# A minibinder against the edge of TsaE

The surface our binder covers has three parts: an exposed strand edge, a helix lying beside it, and nearby loops that offer backbone groups for hydrogen bonding. Leucines and valines line the space between strand and helix. This surface belongs to TsaE, a tRNA threonylcarbamoyladenosine biosynthesis protein from Verrucomicrobiota.

Here is the target: MISLGAEVGRLLGLGDVVSLEGPLGAGKTQFSKGLAVGLESHAEVSSPTFALVHEYDGGRVPVAHFDFYRLESADELLTTGYDDNVAEGVTIVEWGNKFPEVLPASALRFVFEVVDPSTRVVRLVS

And here is our starting minibinder, 74 residues long: QRERELEFEIREGRDENGIPTLTITVTEDGRRLVATFPENDPAGHRFMFLILYRFIAEHRLRLERERERERERQ

Structure prediction before any mutation:
Amino acid sequence: MISLGAEVGRLLGLGDVVSLEGPLGAGKTQFSKGLAVGLESHAEVSSPTFALVHEYDGGRVPVAHFDFYRLESADELLTTGYDDNVAEGVTIVEWGNKFPEVLPASALRFVFEVVDPSTRVVRLVS
Amino acid sequence: QRERELEFEIREGRDENGIPTLTITVTEDGRRLVATFPENDPAGHRFMFLILYRFIAEHRLRLERERERERERQ
């Protein structure tokens, strides 16, 4: 998943949003590590499930990494600076399908799947 | 109405000897291409990049066309 994320990250720029959708252990955090590599960030990437957001600096653009899993409503994002982060850099959203209304139409959606303990699948959704 | 079907799937797995592999499946207008590479094969990574580039470019182009159509209605 890191290699795939790095290839995608090389194609991202200001204002891009990436939605990562799928179960725990499907490779979303490894893919996020790859995205940061492709964006040339040296930050340590980890899932922000409990923190809601992690910010990664030092690359081509600022990176904000959100996880919507624990949110109860989209309104909770109004106080997080989500809109500002989307405008100011690249935004990675785990579980973005939970509140699709906050994703821009340009968002790239990746759907992750675990087939078995040694097999992961990622689909790009148009 | 013009509709283009471009679907892209990447499968990370292992071959029968436990060697990590990448299987890339591209479906375009009902035609399916499947290619499997060792994970560390530069040809597989190059192919994956070109397909990702194309998918993302088509996505962005579709949105550009939608914005242009809305302007023409004014």

The binder pairs its first strand with the target's strand and lays a helix alongside. All the structures and effects on binding we discuss are computed predictions, not laboratory measurements. Each variant is made from, and compared with, the best design so far, which we call the parent.

1. We begin with R60D. In the binder's helix, Arg60 forms a salt bridge with target Asp16 and a hydrogen bond to the backbone of target Leu11. With R60D, the binder may well bind less avidly, so we keep the parent. The prediction gives no reliable placement, probably because an attractive charge pair becomes a repulsive one.

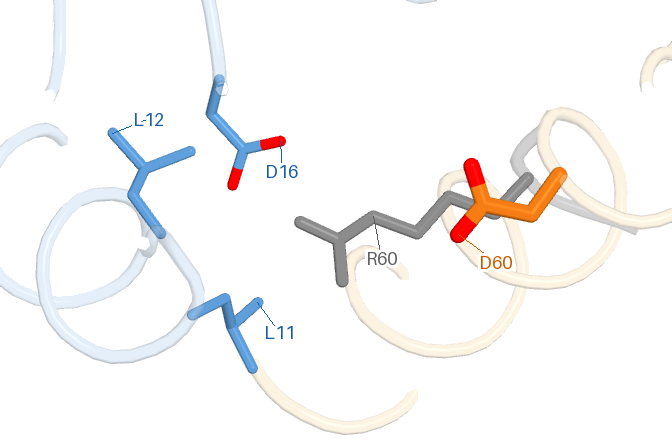
R60D beside target Leu11, Leu12 and Asp16, with the old side chain gray, the new one orange and the target's residues blue. In every panel, a dashed line is a polar contact in that particular model; only those that persist from model to model count as bonds in the text.

2. I56V trims a helix residue that rests on target Leu11 and Leu108. The mutation is predicted to be neutral for binding, and the parent stays. Valine still reaches both leucines, which suggests the extra methyl group is dispensable, although binder Leu52 loses touch with target Glu7.

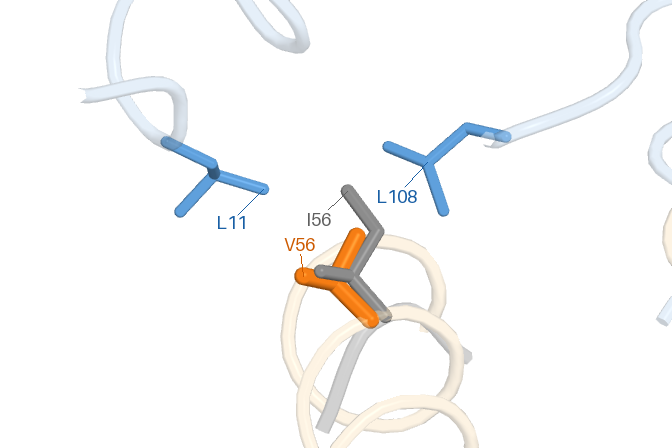
I56V with target Leu11 and Leu108.

3. Now take F49A and F55E together. On the binder's helix, Phe49 touches target Glu7 and Leu11, while Phe55 covers target Leu124, Val125 and Ser126. The modelled complex holds together less tightly than the parent's, so neither is kept. No dependable arrangement emerges. Losing nonpolar surface is a plausible cause, but we cannot divide the blame.

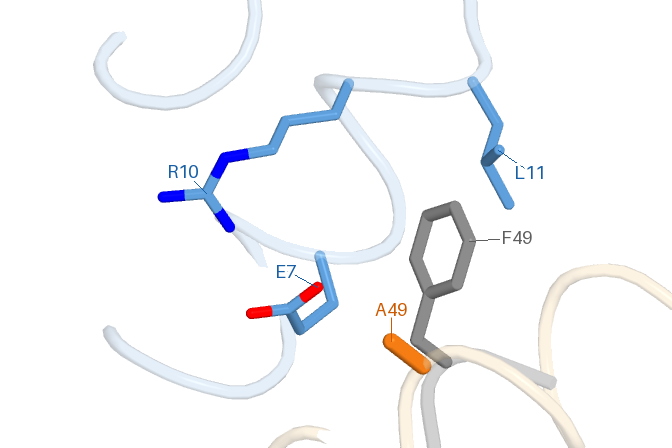
F49A with target Glu7, Arg10 and Leu11.

4. L63V changes a residue farther along the helix, against the target's loop at Ala105 and Ser106. With L63V, the binder is expected to bind more avidly, and this becomes the parent. Valine touches the same residues, so the contacts do not explain the gain.

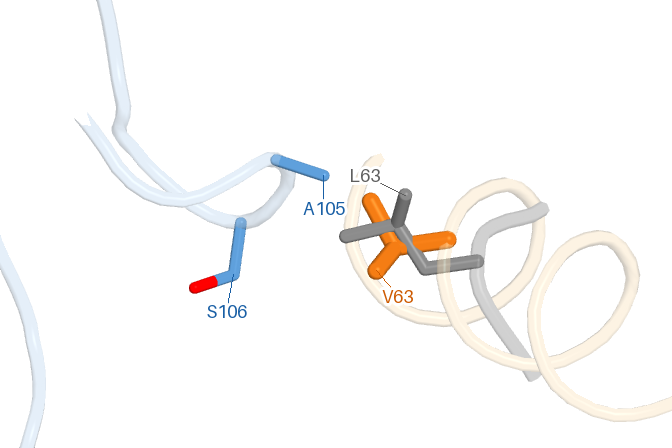
L63V with target Ala105 and Ser106.

5. L52I moves the branch point of a helix side chain nestled among target Leu4, Glu7, Val8 and Leu124. The computed effect on binding is neutral, and we retain leucine. Isoleucine gives up Leu124 but holds the others, apparently filling this hydrophobic space well enough.

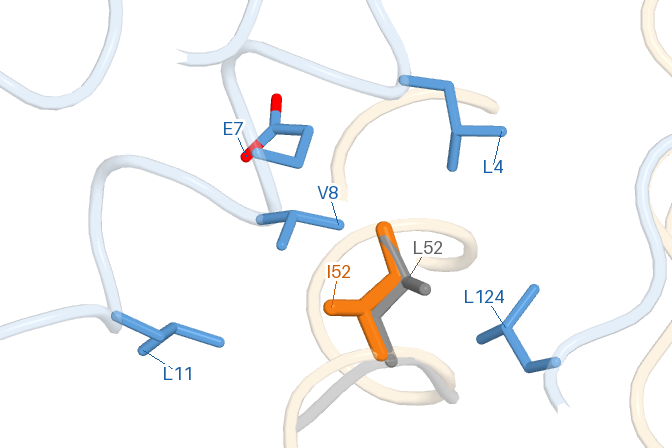
L52I among target Leu4, Glu7, Val8, Leu11 and Leu124.

6. Over on the binder's strand, we try F8L. Phe8 leans on target Leu124 and pairs with its backbone. The variant is predicted to bind more tightly and replaces the parent. Leucine preserves both interactions, and binder Arg62 gains a hydrogen bond to target Ser126. Perhaps the smaller side chain lets the helix settle differently.

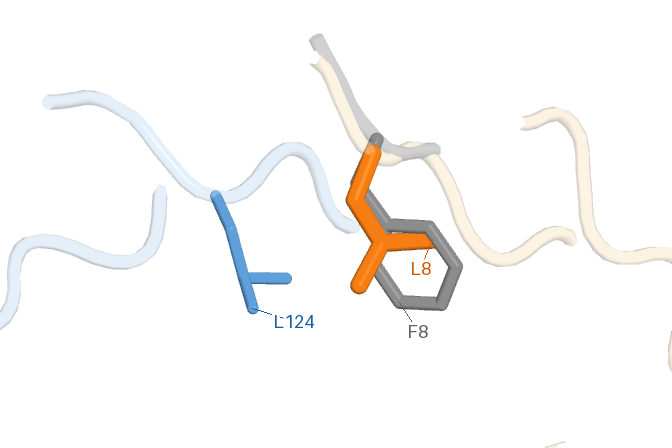
F8L beside target Leu124.

7. F55L and H59S come as a pair. Binder Phe55 touches target Leu124 and Ser126; binder His59 bonds to the backbone of target Ser106 and Ala107 and lies against Ser106 and Leu108. The binder is now expected to bind far less avidly, so we discard both. Leu55 keeps only Leu124, Ser59 merely grazes the target, and binder Leu8 stops packing against Leu124. Both replacements may be too short, though their effects are not separated.

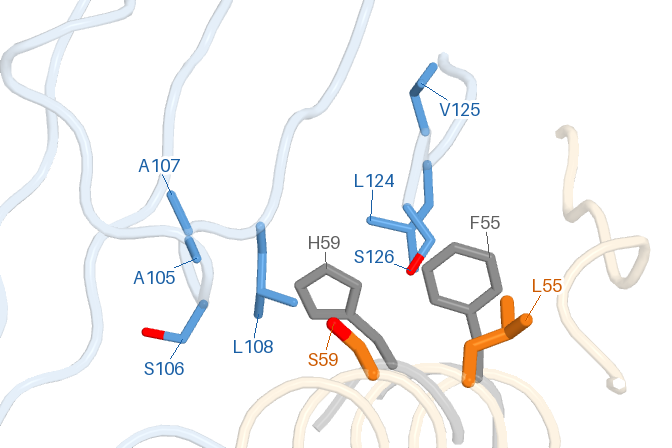
F55L and H59S with target Ala105 through Leu108 and Leu124 through Ser126.

8. F49Y adds a hydroxyl to the binder ring that now lies across target Glu7, Arg10 and Leu11. The prediction is neutral for binding, and phenylalanine stays. Tyrosine retains only Leu11, so the other contacts may contribute little in this setting.

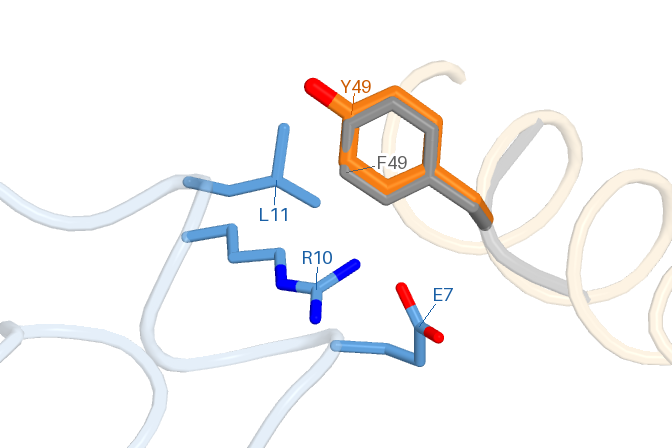
F49Y with target Glu7, Arg10 and Leu11.

9. L52K puts lysine where binder Leu52 meets target Leu4, Glu7 and Val8. The computed complex is far weaker than the parent's, and we leave it behind. The binder finds no convincing position. Burying a charge among nonpolar side chains presumably costs more than nearby Glu7 could repay.

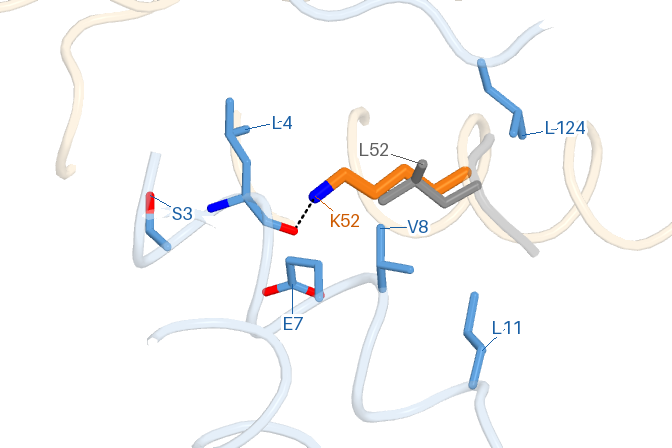
L52K among target Ser3, Leu4, Glu7, Val8, Leu11 and Leu124.

10. Consider I10M. In the binder's strand, Ile10 touches target Leu4 and pairs with the backbone of target Val122. With methionine, the binder is predicted to bind less avidly, so the parent stands. Met10 keeps those interactions and adds packing against target Phe110 and Val122, while target Leu4 trades binder Leu52 for binder Leu22. The longer chain may disturb its neighbours even as it gains contacts.

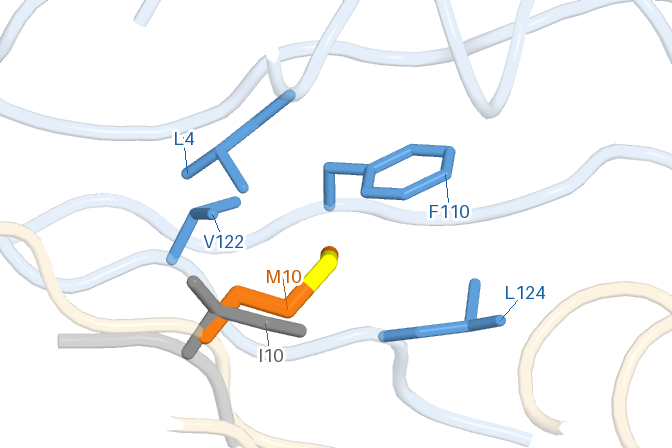
I10M with target Leu4, Phe110, Val122 and Leu124.

11. H59R replaces the binder histidine that bonds to the backbone of target Ser106 and Ala107 and rests on Ser106 and Leu108. It is modelled as detrimental to binding and is dropped. Arginine bonds to the backbone of target Ala105 and Ala107, but the packing disappears, and binder Val63 loses Ala105. Hydrogen bonding alone seems a poor substitute for the ring's fit.

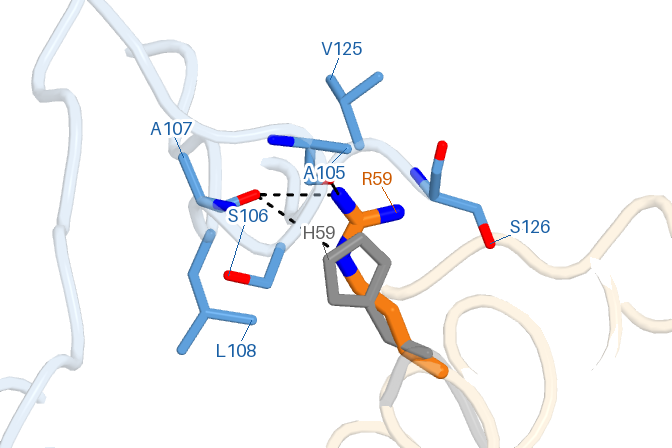
H59R with target Ala105 through Leu108, Val125 and Ser126.

12. Here we combine E12R and F49L. Binder Glu12 touches target Met1, bonds to its backbone and pairs with target Arg120; binder Phe49 spans target Glu7, Arg10 and Leu11. The predicted complex is less tight, so neither goes forward. Arg12 retains only the backbone pairing, Leu49 reaches only Glu7, and binder Leu52 loses target Leu4. Either mutation could be responsible.

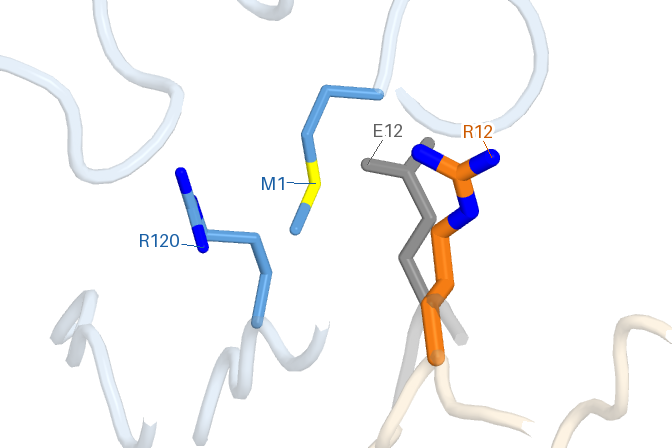
E12R with target Met1 and Arg120.

13. L8N places a small amide where binder Leu8 packs and pairs with target Leu124. With L8N, the binder is expected to bind far less avidly, and we keep leucine. Asn8 makes no lasting contact, and binder Phe49 loses target Arg10. Asparagine is polar and a poor strand former, and either property could loosen the pairing.

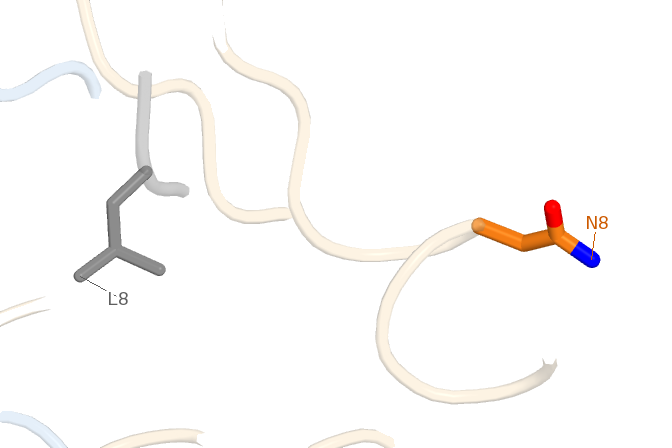
L8N, with the old binder laid onto the new pose and no target residue near enough to draw.

14. L8Q offers a longer amide at the same site, opposite target Leu124. It is predicted to be strongly detrimental to binding, and the parent remains. No trustworthy pose is found. Taken together, the two amides suggest that position 8 needs a hydrophobic side chain to support its backbone pairing.

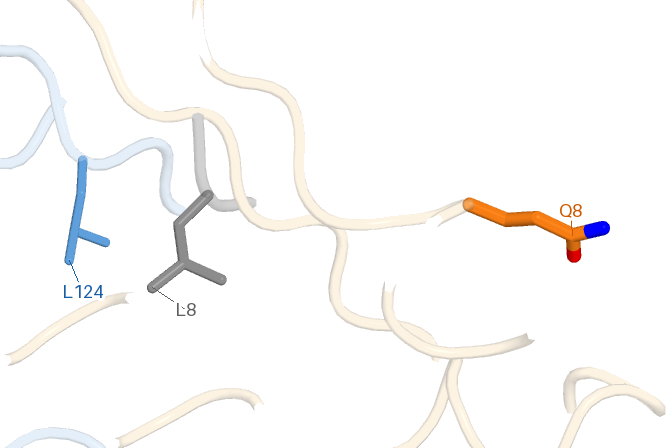
L8Q beside target Leu124, with the variant laid onto the parent's pose.

15. Next comes L52K with Y53W. Binder Leu52 contacts target Leu4, Glu7 and Val8, and its neighbour Tyr53 touches target Leu11. The modelled complex is far less tight, so we take neither. Again the binder cannot be placed reliably. Lysine alone does the same, so we learn little about tryptophan except that it offers no rescue.

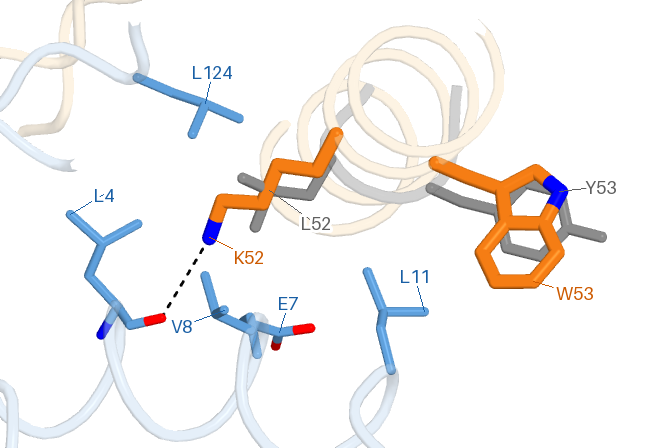
L52K and Y53W with target Leu4, Glu7, Val8, Leu11 and Leu124.

16. I10L rearranges the binder side chain that touches target Leu4, at the position paired with target Val122. With I10L, the binder is predicted to bind far more avidly, giving us a new parent. The pose shifts: Leu10 touches target Met1 and Leu4 and pairs with target Arg120, so the strand has slid by two residues. Binder Leu8 moves from target Leu124 to Val122, and binder Glu9 leaves target Arg123. Binder Arg4 now pairs with target Ser126, while binder Glu3 touches target Val125 and forms a salt bridge with target Arg109. The longer pairing probably explains the gain, though the contacts do not show why leucine prompts the slide.

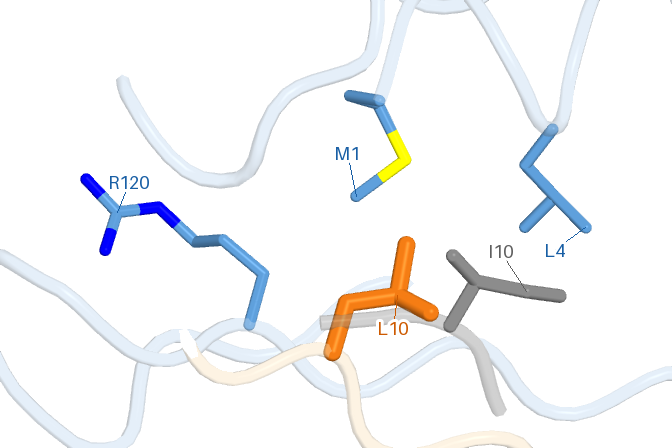
I10L with target Met1, Leu4 and Arg120, the old binder laid onto the new pose.

17. E5I and L8F both alter the binder's strand. Glu5 only brushes target Arg123 through Val125, and Leu8 pairs with target Val122. Together they are computed to benefit binding, and both enter the parent. Ile5 lies against Arg123, while Phe8 keeps the pairing and reaches target Leu4. Binder Glu7 gains a salt bridge with Arg123, and target Leu124 packs against binder Ile56 in place of binder Leu6 and Leu52. The shifted strand may give phenylalanine a better niche than before, and isoleucine favors strands, but neither earns the credit alone.

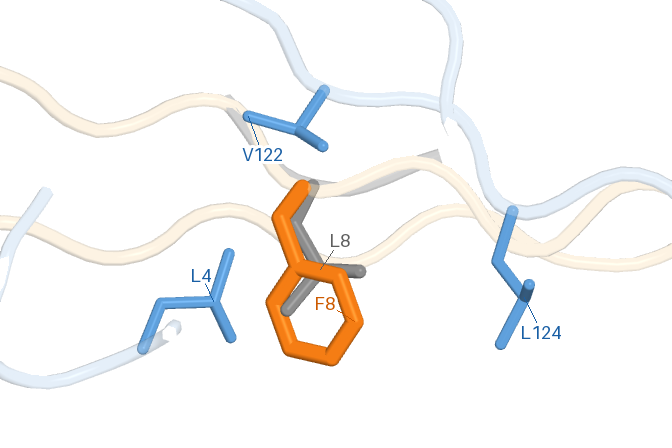
L8F with target Leu4, Val122 and Leu124.

18. Now we pair R11V with F49Y. Binder Arg11 skims target Ser118 and Thr119, and binder Phe49 covers target Glu7, Arg10 and Leu11. The predicted complex is far weaker, so the parent stays. Val11 touches target Val121, and Tyr49 loses Arg10. Binder Phe8 pairs with target Leu124 again, and binder Glu3 and Arg4 lose their recent contacts, suggesting that the strand slips back. We might suspect R11V, but F49Y is tested alone only in the earlier alignment.

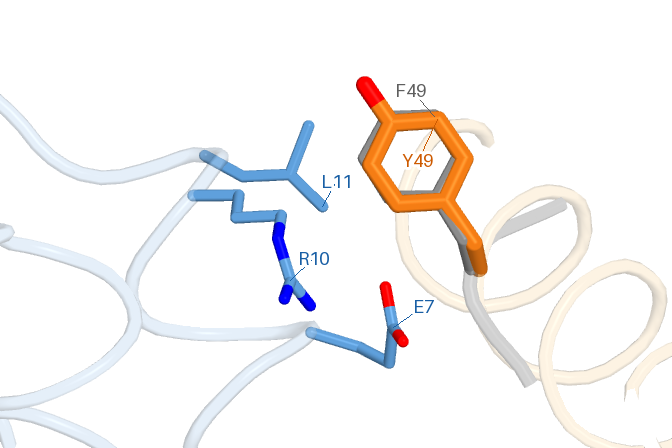
F49Y beside target Glu7, Arg10 and Leu11.

19. E9I removes a charge from the binder's strand where it lies over target Thr119 and Val121. With E9I, the binder is expected to bind much as before, and we keep glutamate. Isoleucine touches only Val121, so this position appears fairly tolerant.

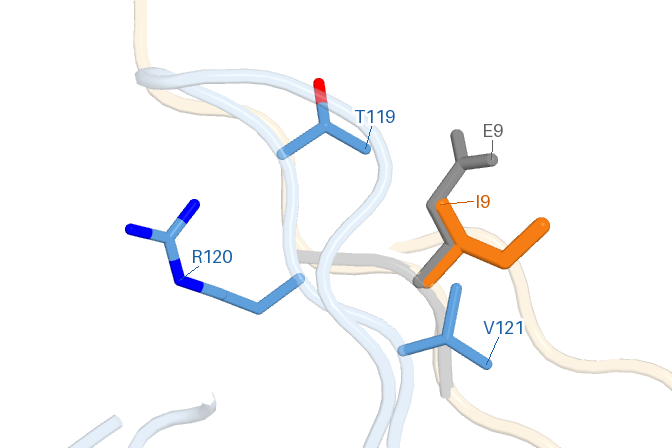
E9I with target Thr119, Arg120 and Val121.

The best design overall is variant 17, predicted to bind far better than the start, with a confidently modelled interface. It carries E5I, I10L and L63V, with position 8 back at phenylalanine.

Here is its sequence: QRERILEFELREGRDENGIPTLTITVTEDGRRLVATFPENDPAGHRFMFLILYRFIAEHRLRVERERERERERQ

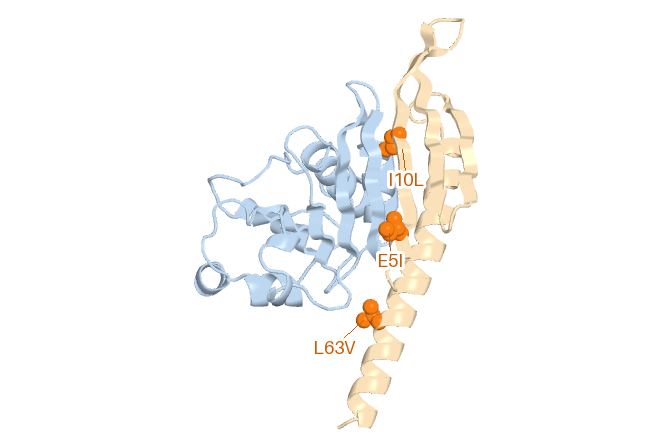
The whole final complex, with the target pale blue, the binder pale orange and the side chains that differ from the start as orange spheres.

So what does this target want? The predictions favor a long strand pairing, with binder positions 4, 6, 8, 10 and 12 bonded to the target's backbone from Ser126 to Ser118. They favor leucine at binder position 10 and a hydrophobic residue at 8, both facing target Leu4. Isoleucine at 5 accompanies that arrangement, and glutamates at 3 and 7 meet target Arg109 and Arg123.

On the binder's helix, they favor aliphatic side chains at 52 and 56, histidine at 59 against the target's loop, arginine at 60 opposite target Asp16, and valine at 63. Aromatic rings at 49 and 55 look worth keeping, although the evidence for that comes from paired mutations. The predictions disfavor amides at 8, methionine at 10, lysine at 52, arginine at 59 and aspartate at 60. They also caution us to check the strand's alignment after any mutation, because one small change can give the whole strand new partners.